The binder covers a surface of helices, an exposed strand edge and neighbouring loops on an OsmC family protein from Closterium sp. NIES-67. All structures and binding effects described here are computed predictions, not measurements.

Target sequence: MTAAVEGGFSFTSDLAPTNGVGGTAPTPMDYAAAAVAMCTATTVRLYADRKQWSLTHIAVTVEPTTPLPHGRLPEGLRLLLRLEGPLSAEQKERLLEIAGKCPVKQMMLGKMPQAIKTTLVDT

Starting binder, 93 residues: DSFTFDEAAARALRLLRGRSMEVTVRLRRYDDGRSREREYTVTFRDGELRLRSPGDSRDARMMAAVFLAAMAVAVQWFRDIDDDDDFDDLDDD

Each step makes swaps in the running best, initially the starting binder. Residues belong to the binder unless marked as the target's.

Problem: In L27M+S57D, strand residue L27 starts against target D30, while helical S57 grazes target M1 and L15. Is the variant predicted to bind less well?

Solution: No, better binding is predicted, and both swaps carry forward. M27 reaches target M29 and P64 as well as D30, and D57 rests on target M1. Flexible methionine may fill the space better, though neither swap is tested alone.

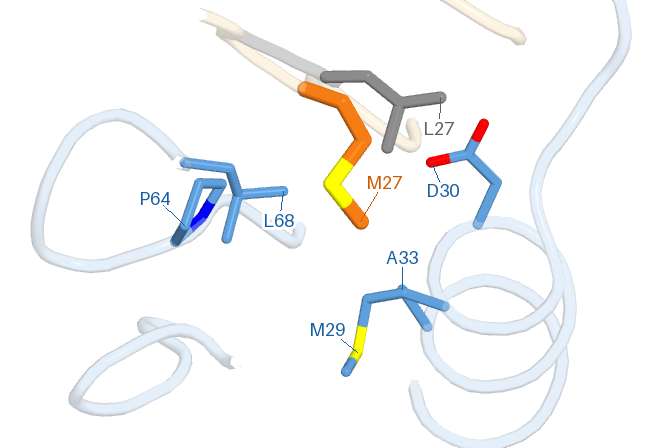
L27M (old side chain gray, new orange) among target M29, D30 and P64 (blue). Throughout, dashed lines are the polar contacts of just the one model drawn; the text goes by what most predictions agree on, which may be fewer bonds.

Problem: E48D+L49Q alters the third strand. E48 skims target F9, S10 and T12; L49 touches target F11 and forms backbone hydrogen bonds with target S10 and T12. How does the variant stack up?

Solution: Roughly level in the prediction, so the running best stays. D48 loses contact, while Q49 retains target F11 and T12. Backbone bonding needs no particular side chain, which may explain the tolerance.

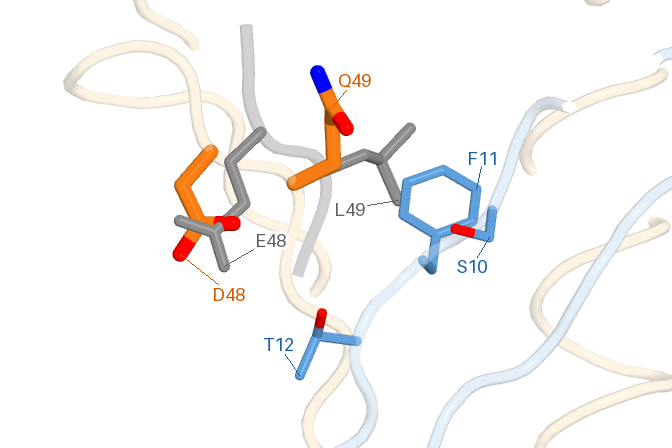
E48D+L49Q beside target S10, F11 and T12.

Problem: Consider ordering V23F+P54V. Strand residue V23 sits against target A37 and M38; loop residue P54 brushes target A16 and T18. Better or worse?

Solution: Far worse, by prediction. F23 adds target A34 and V60, and V54 makes only glancing contacts, but backbone bonds to target L68 and A16 disappear. The ring may be too bulky here.

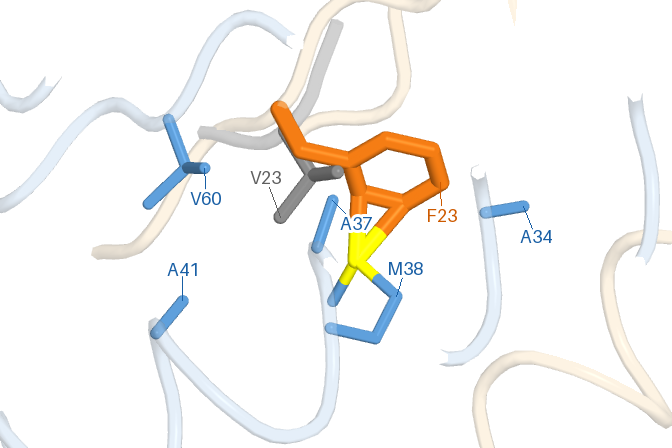
V23F among target A34, A37, M38 and V60.

Problem: P54T+M62R replaces the same proline and, in the second helix, a methionine lying against target Y31. Would predicted binding suffer?

Solution: No, it is predicted to improve, and both swaps join the running best. T54 has no lasting contact, R62 stays on target Y31, and S20 regains a backbone bond to target R45. Arginine can suit an aromatic neighbour, but the credit cannot be divided.

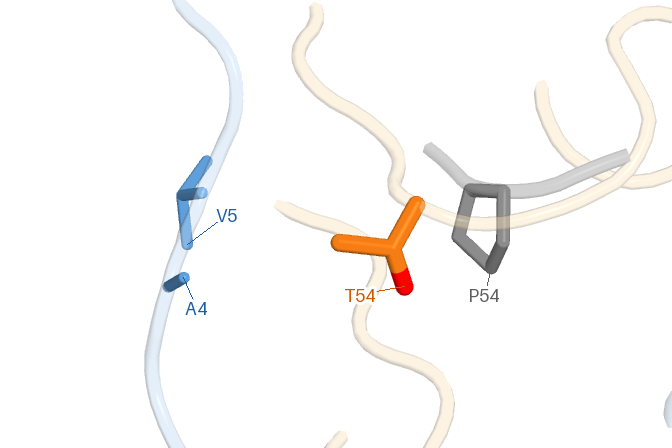
P54T near target A4 and V5, with the old binder overlaid on the new pose.

Problem: T24 pairs its backbone with target V60 and V62 and touches target T61; helical M63 meets target P26 and Y31. Could T24I+M63I cost some grip in the model?

Solution: Yes, the modelled grip loosens greatly. Those contacts survive and I63 adds target A34, so contacts do not explain it. Branched isoleucine may fit the helix less comfortably.

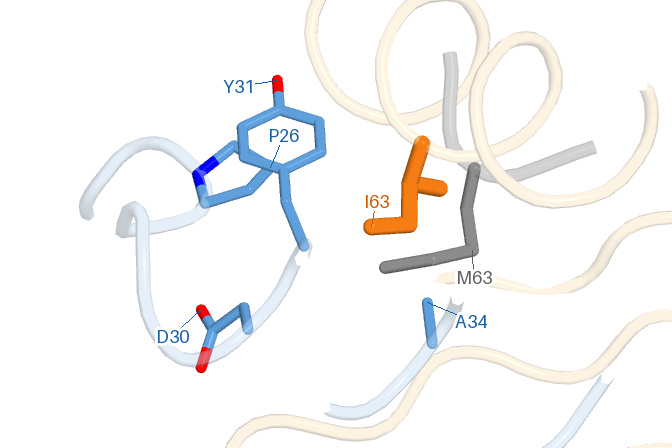
M63I beside target P26, Y31 and A34.

Problem: R14E+S35W changes first-helix and second-strand residues that do not engage the target. Good idea or bad?

Solution: Predicted affinity drops. E14 grazes target G7 and F9, and W35 meets target P67. The added contact evidently does not pay off, and the cause is unclear.

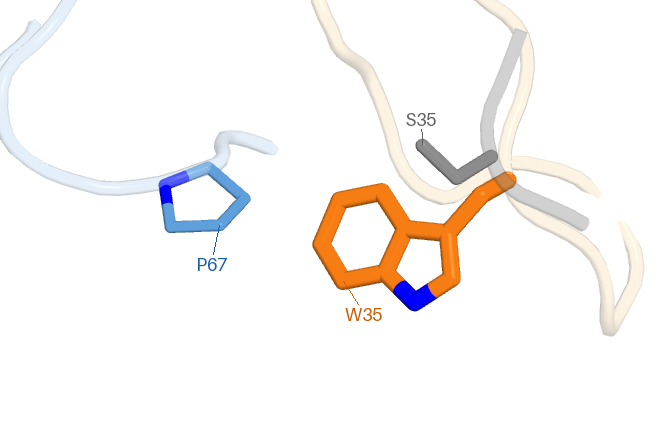
S35W next to target P67.

Problem: R45V+A70S replaces a strand arginine hydrogen-bonded to target H57 and a helical alanine against target A35 and M38. Is the variant expected to bind less well?

Solution: Yes, it is predicted to bind less well. V45 loses the bond, and S70 puts a hydroxyl against the same nonpolar neighbours. Either could be costly.

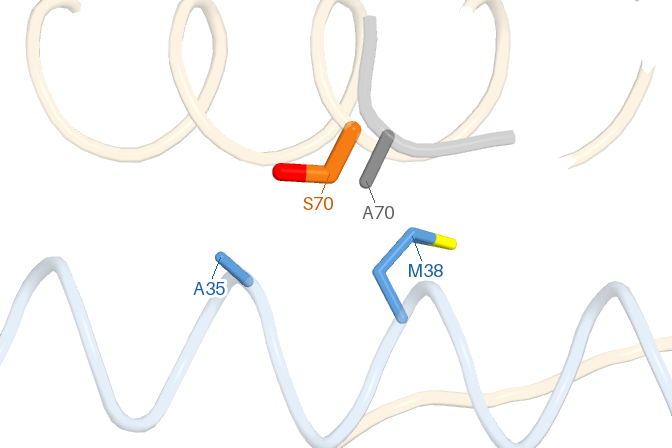
A70S against target A35 and M38.

Problem: In the second strand, E37 makes no regular contact and R38 leans on target T24. How does E37S+R38S compare with the running best?

Solution: About level in the model, and it is not adopted. S37 stays clear and S38 only brushes target G23 and T24, suggesting that neither long side chain is essential.

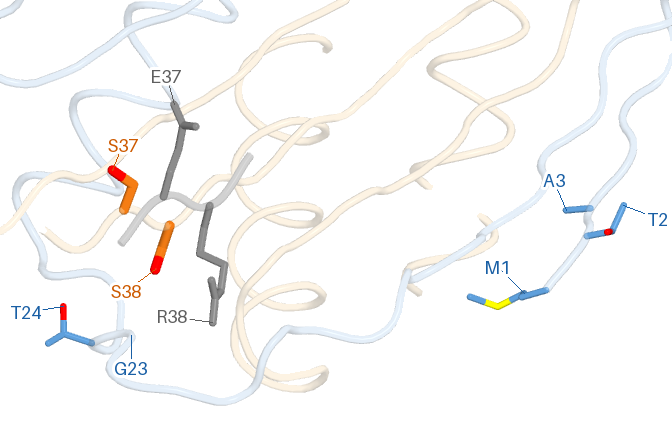
E37S+R38S near target G23 and T24.

Problem: Helical V66 touches target Y31. F87, in the third helix, nestles among target T43, Y47, I98 and K101. Is V66I+F87V predicted to bind better or worse?

Solution: Much worse, the prediction says. I66 keeps its partner, but V87 loses contact, the binder repositions, and D84's hydrogen bond to target Y47 goes. Valine is probably too small to replace the ring as an anchor.

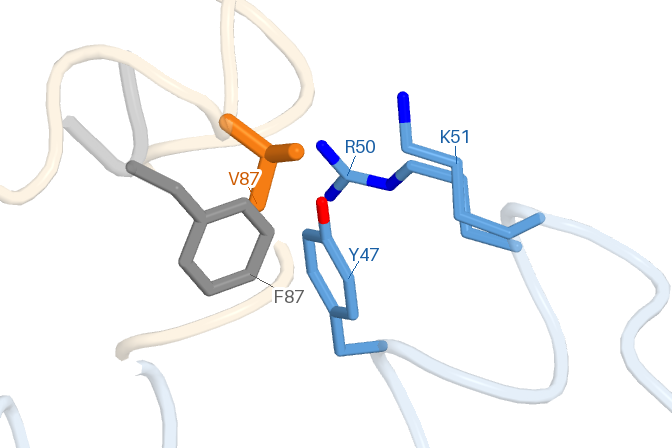
F87V near target Y47, R50 and K51, with the old binder overlaid on the new pose.

Problem: Strand residue V42 grazes target M38, and helical R79 grazes target R50. Would modelled binding suffer with V42N+R79H?

Solution: Yes, severely in the model. Both faint contacts persist and offer no explanation. Asparagine, polar and a poor strand former, might unsettle the binder's fold.

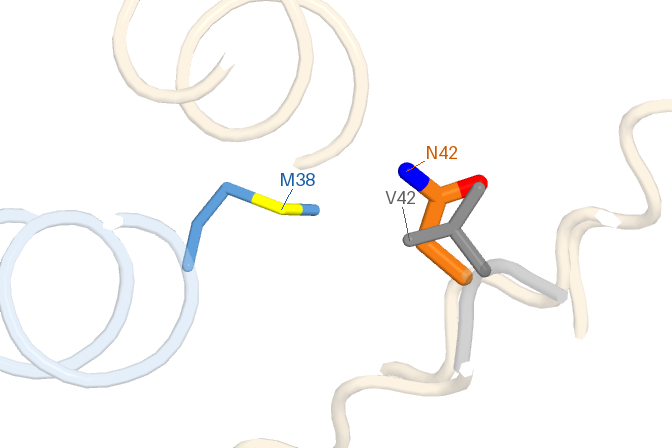
V42N near target M38.

Problem: Helical F67 lies against target A34 and M38, while D88 forms salt bridges with target R94 and K101. Could F67W+D88H loosen the predicted grip?

Solution: Yes, it is expected to loosen. W67 keeps the same neighbours, H88 loses the bridges, and the binder settles differently, parting D84 from target Y47. Lost charge, added bulk or both may be responsible.

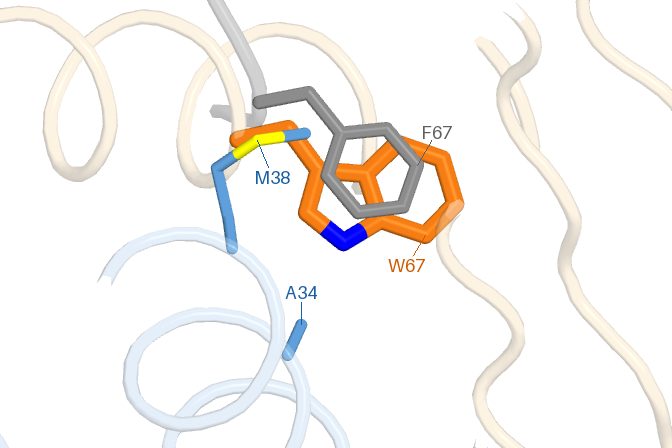
F67W against target A34 and M38.

Problem: F78, in the second helix, touches target L46, Y47 and R50; loop residue D91 pairs with target K101. Is F78V+D91F a good idea?

Solution: Computed binding falls. V78 retains only target L46, while F91 meets target T43, I98 and K101 as the binder moves. The new ring apparently cannot offset the lost ring and salt bridge.

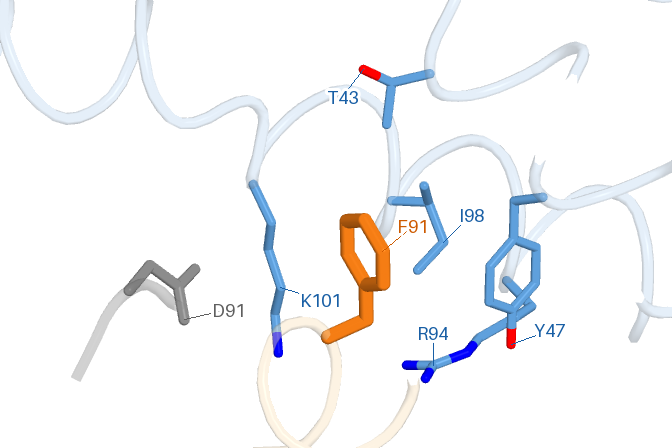
D91F among target T43, I98 and K101, with the old binder overlaid on the new pose.

Problem: E39D+L90I changes a strand residue free of the target and a helical leucine against target K101. Would one anticipate a drop in predicted binding?

Solution: Yes, a drop is predicted. D39 remains free and I90 adds target Q106, so contacts give no reason. Aspartate's poor fit to strands, or isoleucine's branching in a helix, might matter.

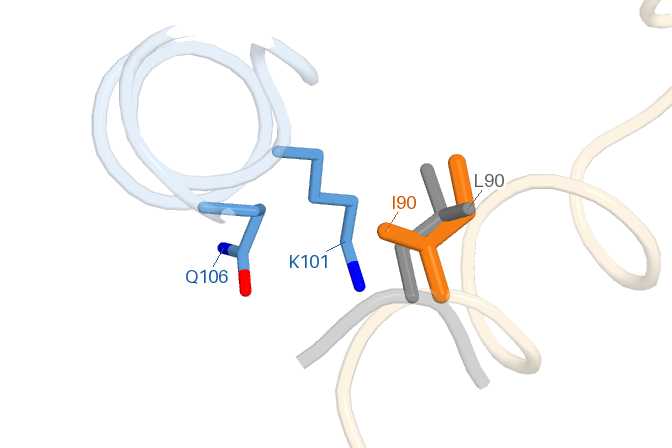
L90I beside target K101 and Q106.

Problem: Strand residue R28 touches target P67 and bonds through its backbone to target L68; R62 lies on target Y31. How does R28H+R62M stack up?

Solution: Behind the running best, by prediction. H28 keeps target P67 but loses the backbone bond, and M62 still meets target Y31. Frayed strand pairing or the return to methionine could account for it.

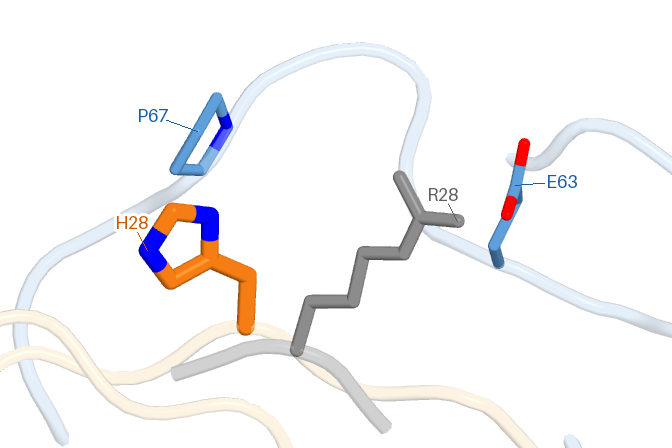
R28H near target E63 and P67.

Problem: In the third strand, R50 skims target G8 and S53 has no settled contact. If ordered, would R50K+S53D be expected to bind better or worse?

Solution: Far worse is the expectation. K50 grazes target T12, and D53 grazes target D14, L15 and A16. Repulsion between the aspartates is possible, though such faint contacts explain little.

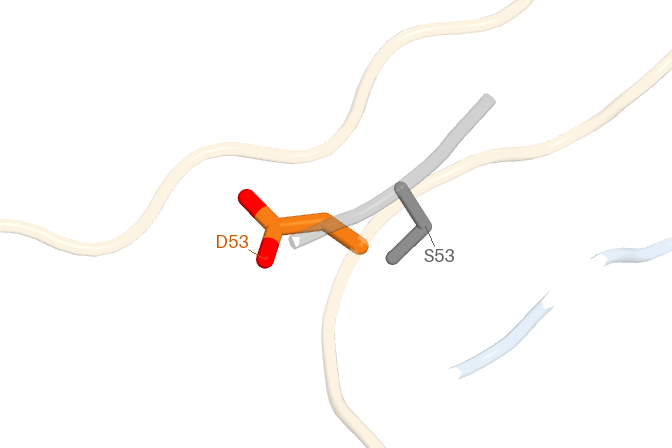
S53D, with no target residue near enough to be drawn.

Problem: Loop residue R19 bridges to target D49, despite lying close to the like-charged target R45; E37 does not engage the target. Would R19I+E37D hurt computed binding?

Solution: Yes, predicted binding suffers. I19 touches only target R45, and D37 stays clear. Since position 37 tolerated serine, the lost salt bridge is the likelier cause, though it is not isolated.

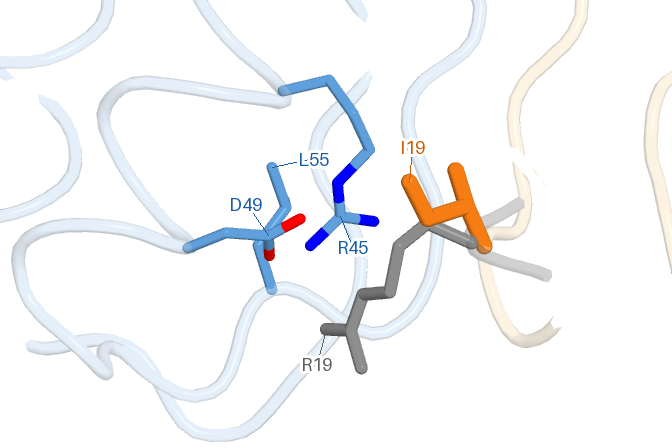
R19I near target R45, D49 and L55.

The best design overall carries L27M+S57D+P54T+M62R. It has a confidently modelled interface and is predicted to bind better than the start.

Final binder: DSFTFDEAAARALRLLRGRSMEVTVRMRRYDDGRSREREYTVTFRDGELRLRSTGDDRDARRMAAVFLAAMAVAVQWFRDIDDDDDFDDLDDD

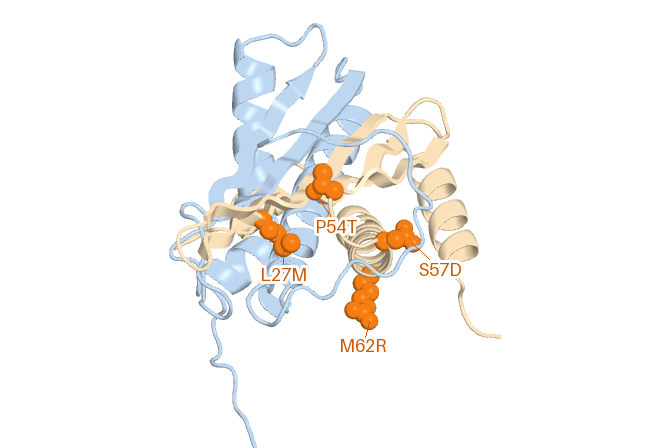
The final complex, with the target pale blue, the binder pale orange and the changed side chains as orange spheres.

Because the swaps came in pairs, preferences at single positions remain inferences. The predictions favor a binder strand whose residues 22, 24 and 26 pair with target I58, V60 and V62, with further backbone bonds from 28 and 30 to target L68. Along it, they favor compact valine at 23 and flexible methionine at 27.

Against the target's helices, the models prefer arginine at 62, methionine at 63, small nonpolar alanine at 70, and phenylalanines at 67, 78 and 87. They also favor complementary charges: R19 facing target D49, and D84, D88 and D91 facing the basic patch of target K51, R94 and K101.

The predictions argue against shrinking the aromatic anchors, crowding the area around target M38, removing salt bridges, or placing asparagine at 42 or aspartate at 53. Positions 37, 38, 48 and 49 appear more forgiving, and added contacts alone do not ensure better predicted binding.